Side-chain replacements in a minibinder against a DUF1330 protein

The target is a DUF1330 domain-containing protein from Mycolicibacterium.

Target sequence: MNGERPDLEALSRLPADRPVVMVNLMKFTAQGRDGYQRYVDEATPHLKRIGARVRYAGDRRESVLGSDVWWDAIMVVEYPSPQAFIDMVTDPGYRDAHRLRNDALERHELIATTAWS

Starting minibinder sequence: MMTKKEILRELKEVLEDYVRENLGENADEIEALAAEIKKAVEEGDVEEFKHKMVKLQSFLYFEAGASDDFMYRVNALVAQLRKLV

In silico complex, binder last:
Amino acid sequence: MNGERPDLEALSRLPADRPVVMVNLMKFTAQGRDGYQRYVDEATPHLKRIGARVRYAGDRRESVLGSDVWWDAIMVVEYPSPQAFIDMVTDPGYRDAHRLRNDALERHELIATTAWS
Amino acid sequence: MMTKKEILRELKEVLEDYVRENLGENADEIEALAAEIKKAVEEGDVEEFKHKMVKLQSFLYFEAGASDDFMYRVNALVAQLRKLV
């Protein structure tokens, strides 16, 4: 559990009344892509409950410009506020989905962003 | 409808229950966070209150491994208190 602790304090310093867009960069284990789909299915009701919305998800194909990257896929999820994300990941009901996610990923990064508008 | 003071008292009671049921494990960290939250609310320091509540939620969930029951109780009080601050 300790190795999976997101820096929620850093997230809490973002403007509380604005959406946060979380960029998930993911490298799957050998069997992990199917496992990640199971996570997505399990997580969907939690995302809906807190008002989150998947903006984009896709596989890395080609590095058209720049260096090669380590990740296999990207998923971009908008949360209505930083607290909405914090509430989801500290909800005991999300624990099983969180485990499925961790089991599917060899490496991941989760970056909080705010939109350019 | 609960006041800020009533919510803080109930939060303290929930945290004391956690410490008691876990034989004092994590008592120092939990007690420090509770005191910091109370101070932030009393001083009207909204940003410090926000950060310390998140720190409490994170510590209980990820570090202390608090049971589902304690997390539901804490999360509910946190949500109520955030509406009043």

All structures here are computed, and every effect on binding is an estimate drawn from them that no experiment has tested.

The first variant changes binder Ser58 to Glu in helix 3 and Tyr72 to Arg in helix 4, and is predicted to bind worse than the starting design, which remains the parent sequence. Ser58 hydrogen bonds to target Arg5. Glutamate instead bonds to the backbone of target Leu8 and brings its negative charge near target Asp7, while Arg72 keeps the tyrosine's contact with target Pro92. Charge repulsion is a plausible cost, though either replacement could be responsible.

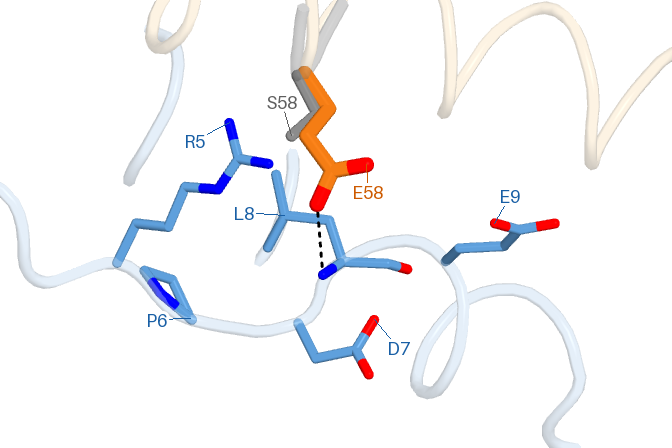
Binder Ser58 to Glu, with the old side chain in gray, the new one in orange, and target residues including Arg5, Asp7 and Leu8 in blue. Here and below, any dashes link polar atoms that lie close in one sampled model; some don't hold up in repeat predictions, and the text doesn't count them.

Changing Tyr61 to Phe in the binder's helix 3 leaves predicted binding about the same, and the parent sequence stands. Both rings lie against target Thr90 and Arg95, which suggests that the hydroxyl adds little. Elsewhere, binder His51 picks up a contact with target Glu9.

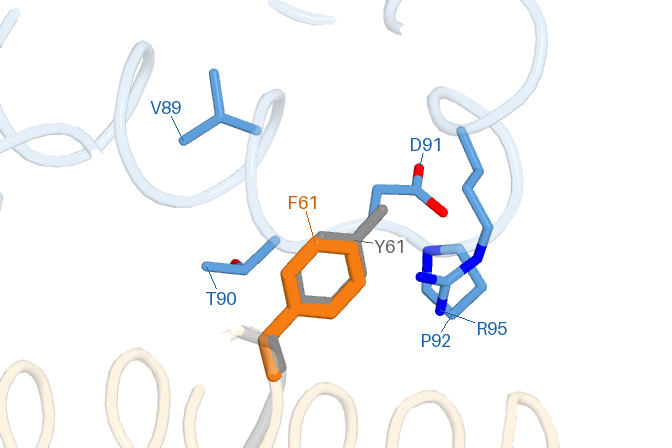
Binder Tyr61 to Phe beside target Thr90, Pro92 and Arg95.

With Val54 to Ile and Lys55 to Gln, both in helix 3, the binder comes out behind in the prediction. Valine sits among target Leu8, Ser12 and Ile86, whereas the larger isoleucine meets Leu11, Pro82, Gln83 and Ile86. Binder position 55 leaves target Glu9 to hydrogen bond with Ser12. Binder Lys50 and Gln57 gain contacts, but Ser58 loses its bond to target Arg5, so the helix may have settled into a less favorable position.

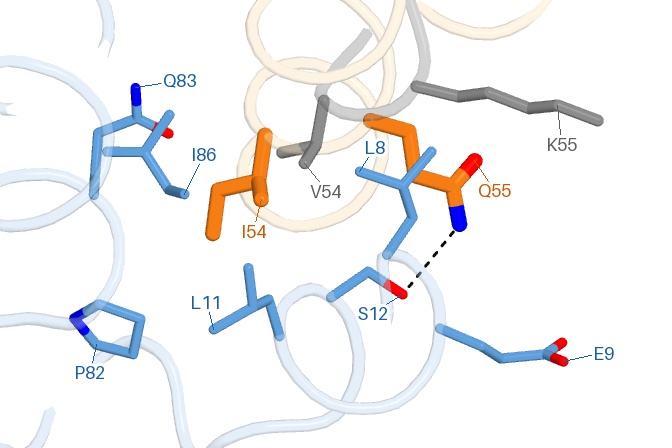
Binder Val54 to Ile and Lys55 to Gln, with target Leu8, Glu9, Ser12 and Ile86.

The single binder replacement Tyr72 to Ser is predicted to bind worse. Tyrosine rests on target Pro92, which the short serine hardly reaches. Aromatic rings pair well with proline, and losing that cover probably outweighs a new hydrogen bond from the backbone of binder Ala66 to target Arg95.

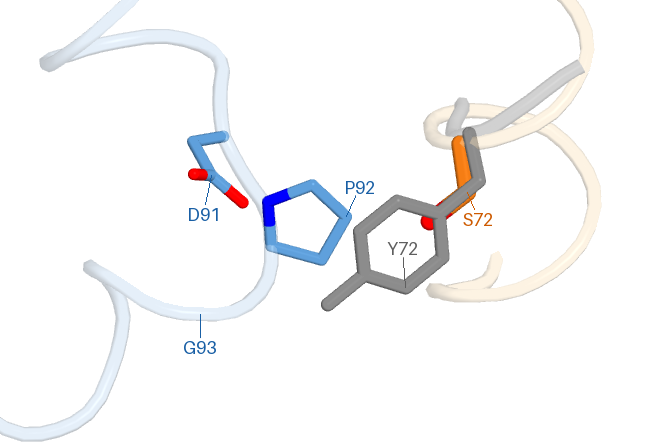
Binder Tyr72 to Ser near target Asp91, Pro92 and Gly93.

A variant combining His51 to Trp, Lys55 to His, Ser58 to Thr and Phe62 to Ile along binder helix 3 comes out far behind in the prediction. In the parent sequence these positions engage target Ser12, Arg13, Glu9, Arg5, Pro6 and His98. The variant cannot be placed reliably on the target, so its contacts are unknown and no single replacement can be blamed.

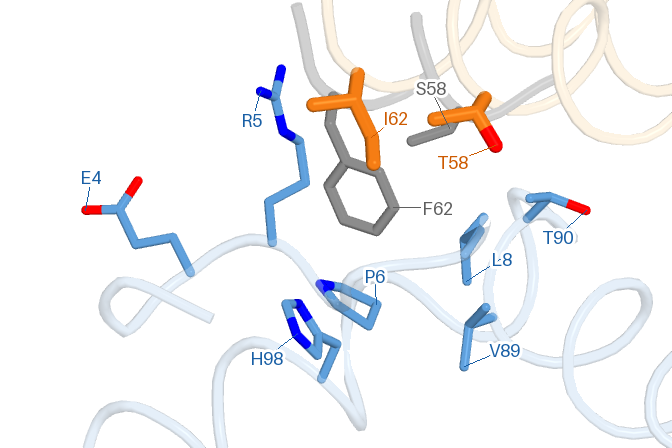
Binder Phe62 to Ile and Ser58 to Thr, with target Arg5, Pro6, Leu8 and His98.

Met71 to Val and Arg82 to Glu, in binder helix 4, together make no appreciable difference to the prediction and are not kept. Valine touches target Pro92 as methionine does. Glutamate stays against target Gln83 but lacks the arginine's hydrogen bond to it. New salt bridges, from binder Glu48 to target Arg13 and binder Lys52 to target Glu9, may compensate, although that lysine also approaches the positive Arg13.

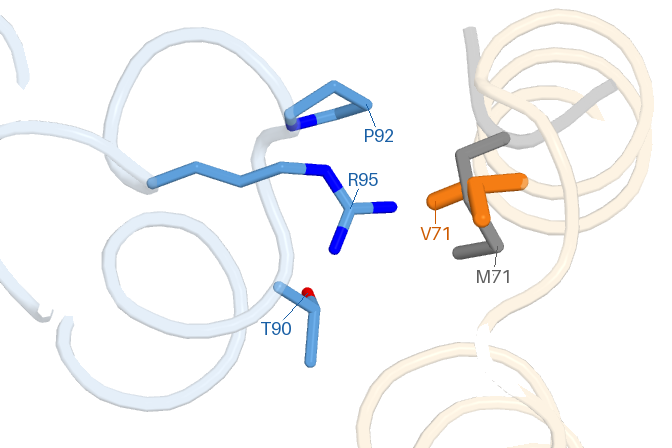
Binder Met71 to Val beside target Thr90, Pro92 and Arg95.

The binder carrying Phe62 to Ser and Met71 to Lys is predicted to bind far worse. The phenyl ring spans target Arg5, Pro6 and His98, of which serine retains only Arg5. Lysine still meets target Pro92 but puts a positive charge beside Arg95. Binder Ser58, Tyr61 and Glu63 also lose contacts with these arginines, while Gln57 gains a bond to target Asp87. Lost packing and charge repulsion may both contribute.

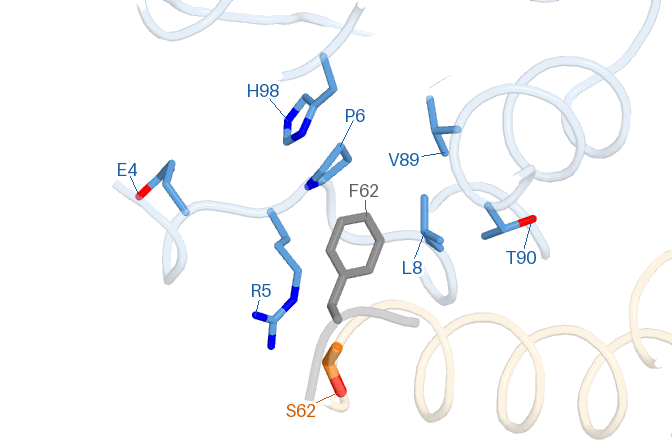
Binder Phe62 to Ser with target Arg5, Pro6 and His98.

Glu42 to Lys, in binder helix 2, comes out level with the parent sequence in the prediction and is set aside. Neither side chain makes lasting contact with the target, which probably explains why the charge reversal is tolerated.

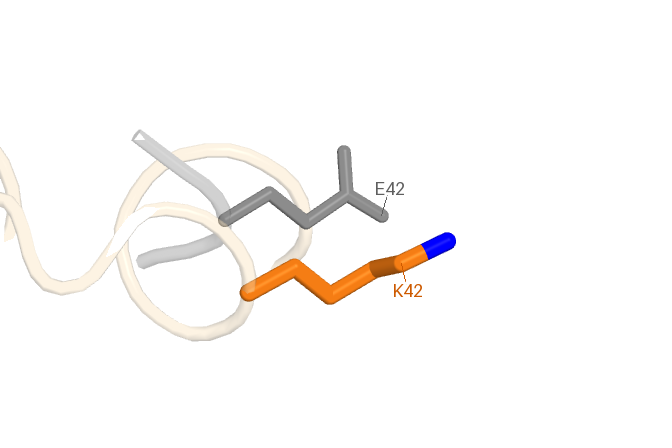
Binder Glu42 to Lys, with no target residue near enough to draw.

Lys50 to Thr in binder helix 3 leaves predicted binding essentially unchanged, and lysine stays. It only grazes target Ala16, and threonine only grazes Ser12, so one marginal contact replaces another.

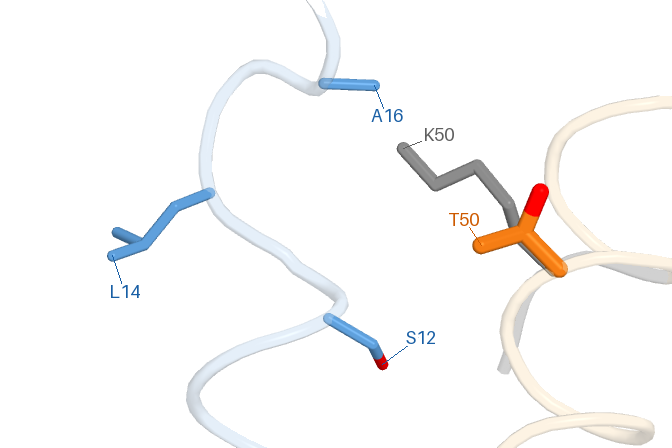
Binder Lys50 to Thr near target Ser12, Leu14 and Ala16.

Pairing binder Tyr61 to His in helix 3 with Asp68 to Gln in helix 4 gives about the same prediction, and neither is retained. Histidine preserves the ring's packing against target Thr90 and Arg95, and adds hydrogen bonds to Arg95 and the Val89 backbone. Glutamine stays on target Pro92 but gives up the aspartate's salt bridge to Arg95. Binder Gln57, Ala66 and Tyr72 also gain contacts, so the additions may roughly offset the lost charge pair.

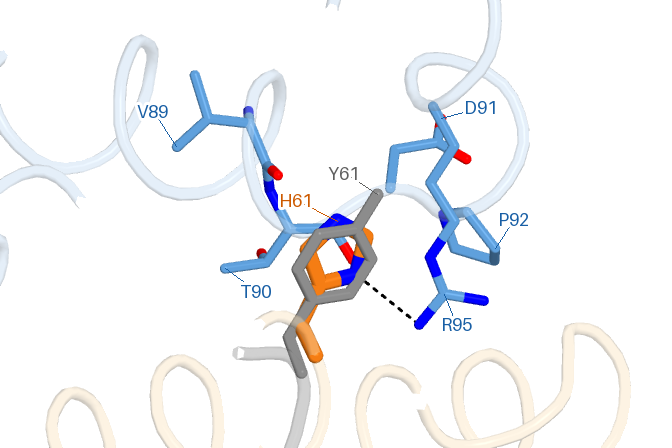
Binder Tyr61 to His with target Val89, Thr90 and Arg95.

Binder Phe62 to Met, together with Asn75 to Thr in helix 4, falls far behind in the prediction. The variant removes both the ring lying on target Arg5, Pro6 and His98 and the amide that hydrogen bonds to the backbone of target Thr90. No dependable bound arrangement emerges. A flexible methionine may substitute poorly for a flat ring, or threonine may be too short to reach, but these effects cannot be separated.

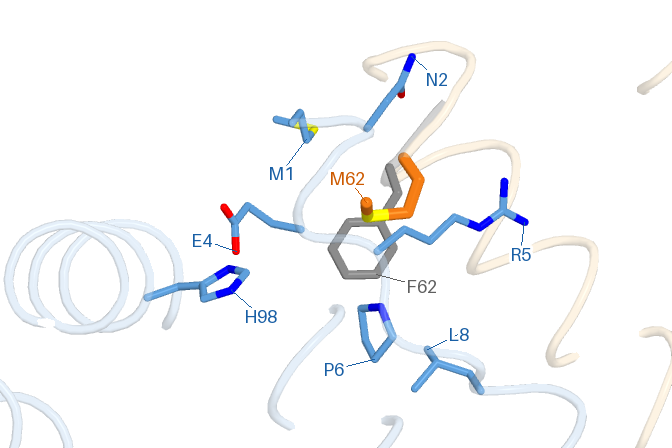
Binder Phe62 to Met, laid onto the parent sequence's pose, with target Arg5, Pro6 and His98.

With His51 to Gln, the binder is predicted to bind about as well as the parent sequence, which is retained. Like histidine, glutamine hydrogen bonds to target Ser12 and lies against Arg13. An added bond to the backbone of that serine brings no evident benefit.

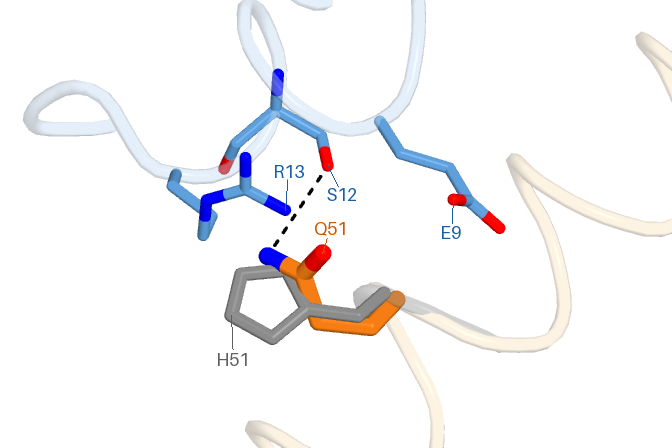
Binder His51 to Gln beside target Glu9, Ser12 and Arg13.

Lys55 to Arg, Phe59 to Leu, Tyr61 to Glu and Glu63 to Ala, all in binder helix 3, give a variant that is predicted to bind far worse. In the parent sequence, Lys55 meets target Glu9, Phe59 skims target Arg5, Tyr61 covers target Thr90 and Arg95, and Glu63 forms a salt bridge with target Arg5. The variant's placement is too uncertain for its contacts to be read. Removing both the ring at 61 and the acid at 63 is a possible cause.

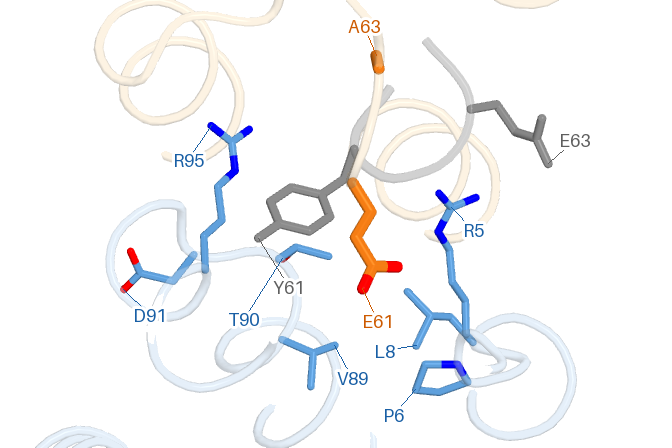
Binder Tyr61 to Glu and Glu63 to Ala, with target Arg5, Thr90 and Arg95.

The binder variant Lys50 to Arg is predicted to bind better and becomes the parent sequence. Where lysine merely brushes target Ala16, arginine packs against it and hydrogen bonds to the backbone of target Ser12 and Leu14. Its long reach and broad guanidinium group probably let it engage backbone carbonyls that both lysine and threonine miss.

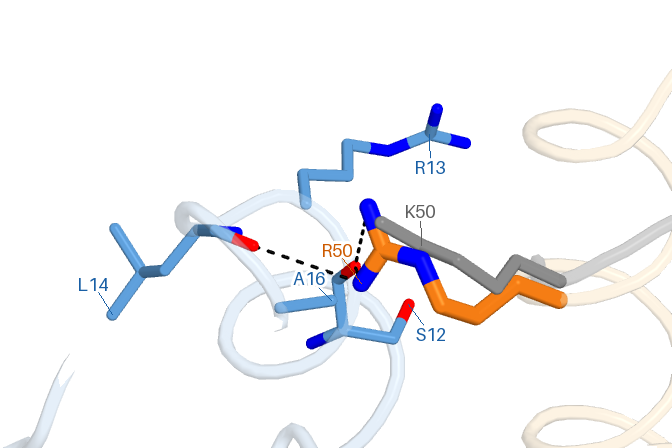
Binder Lys50 to Arg with target Ser12, Leu14 and Ala16.

A variant joining Lys5 to Glu and Val19 to Ile in binder helix 1 with His51 to Asn and Gln57 to Ile in helix 3 comes out ahead in the prediction, and all four replacements enter the parent sequence. The helix 1 positions have no lasting target contact before or after. Asparagine keeps the hydrogen bond to target Ser12 but no longer lies against Arg13, and binder Ser58 loses a contact with target Leu8. At position 57, glutamine only skims target Gln83, Ile86, Asp87 and Thr90, whereas isoleucine rests against Thr90. This firmer nonpolar contact may help, but the gain belongs to the set as a whole.

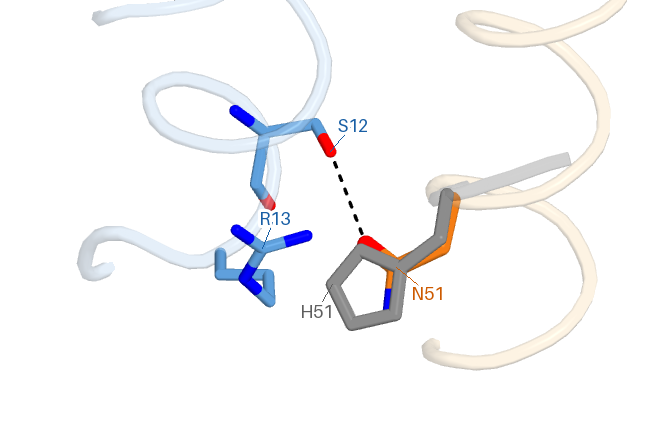
Binder His51 to Asn beside target Ser12 and Arg13.

Combining Tyr61 to Phe in helix 3 with Val78 to Ala in helix 4 yields a binder that is predicted to bind better, and both are carried forward. Phenylalanine extends the ring's contacts from target Thr90 and Arg95 to Asp91 and Pro92. Neither side chain at position 78 steadily touches the target, but binder Arg82, a turn away, exchanges its hydrogen bond to target Gln83 for a salt bridge with Asp87. Since Tyr61 to Phe alone makes little difference in the starting design, the gain may depend on the alanine or on the replacements already kept.

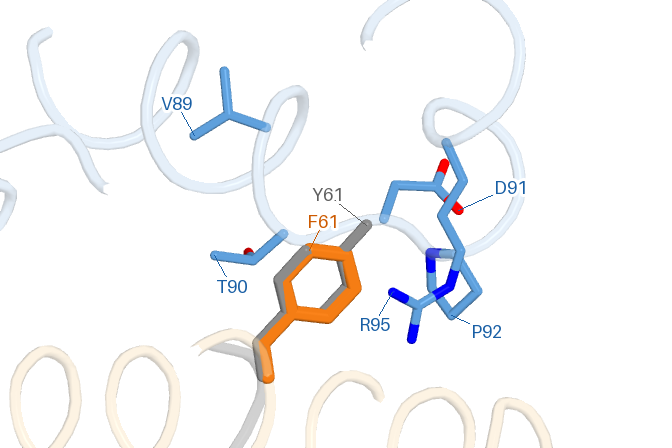
Binder Tyr61 to Phe with target Thr90, Asp91, Pro92 and Arg95.

With Glu63 to Arg and Tyr72 to His, the binder comes out behind in the prediction. Arginine turns the salt bridge with target Arg5 into a meeting of like charges, and binder Ser58 loses its hydrogen bond to the same residue. Histidine stays on target Pro92 but lacks the bond that tyrosine makes to the Gly93 backbone in this parent sequence. Both the repulsion and the lost bonds plausibly contribute.

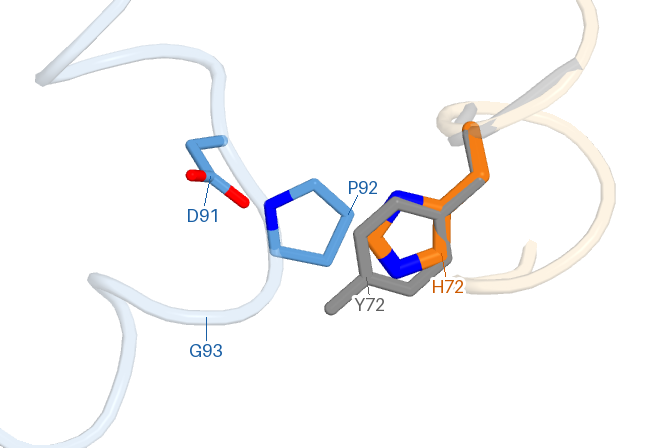
Binder Tyr72 to His near target Asp91, Pro92 and Gly93.

The binder carrying Lys55 to Tyr, Ser58 to His, Met71 to Leu and Arg82 to His is predicted to bind far worse. The parent sequence uses these positions to engage target Glu9, Arg5, Pro92, Gln83 and Asp87. Rings at 55 and 58 may crowd the interface, but with no trustworthy arrangement of the complex, the contacts cannot explain the result.

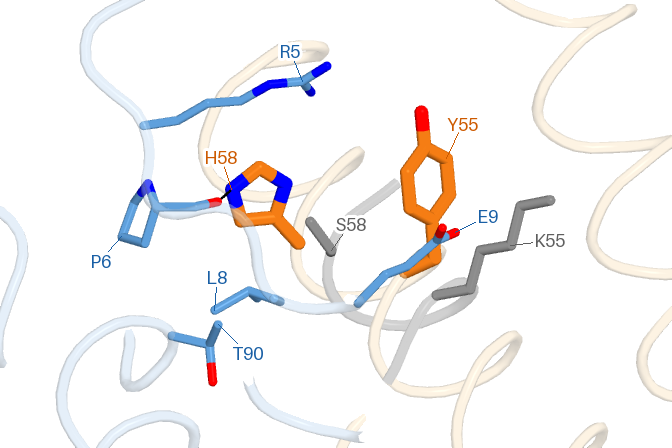
Binder Ser58 to His and Lys55 to Tyr, with target Arg5, Leu8 and Glu9.

The best design overall carries Lys5 to Glu, Val19 to Ile, Lys50 to Arg, His51 to Asn, Gln57 to Ile, Tyr61 to Phe and Val78 to Ala. It is predicted to bind far better than the starting design, and its interface is modeled with confidence.

Final minibinder sequence: MMTKEEILRELKEVLEDYIRENLGENADEIEALAAEIKKAVEEGDVEEFRNKMVKLISFLFFEAGASDDFMYRVNALAAQLRKLV

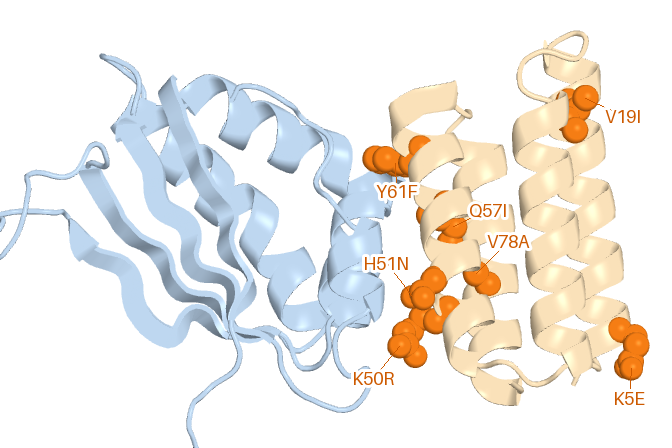
The whole final complex, with the target in pale blue, the binder in pale orange, and the side chains that differ from the start as orange spheres.

The predictions favor a binder whose helices 3 and 4 cover two stretches of the target, Arg5 to Ala16 and Gln83 to Arg95. Against the first, they favor a long arginine at binder position 50, a polar side chain at 51 to bond with target Ser12, and retention of the compact Val54 together with Lys55. Target Arg5 is best met by binder Ser58, the aromatic Phe62 and the acidic Glu63. Every variant that alters one of these three comes out behind in the prediction, though always alongside other replacements.

Against the second stretch, the predictions favor a ring at binder position 61 over target Thr90 and Arg95, and tyrosine at 72 over target Pro92. The best design supports these with nonpolar side chains at 57 and 71, Asn75 bonding to the target backbone, and salt bridges from Asp68 and Arg82, although those last two can be replaced in some combinations without predicted loss. The predictions argue against shrinking the rings at binder positions 62 and 72, against placing positive charge beside target Arg5 or Arg95 or negative charge beside target Asp7, and against replacing many central contact residues at once.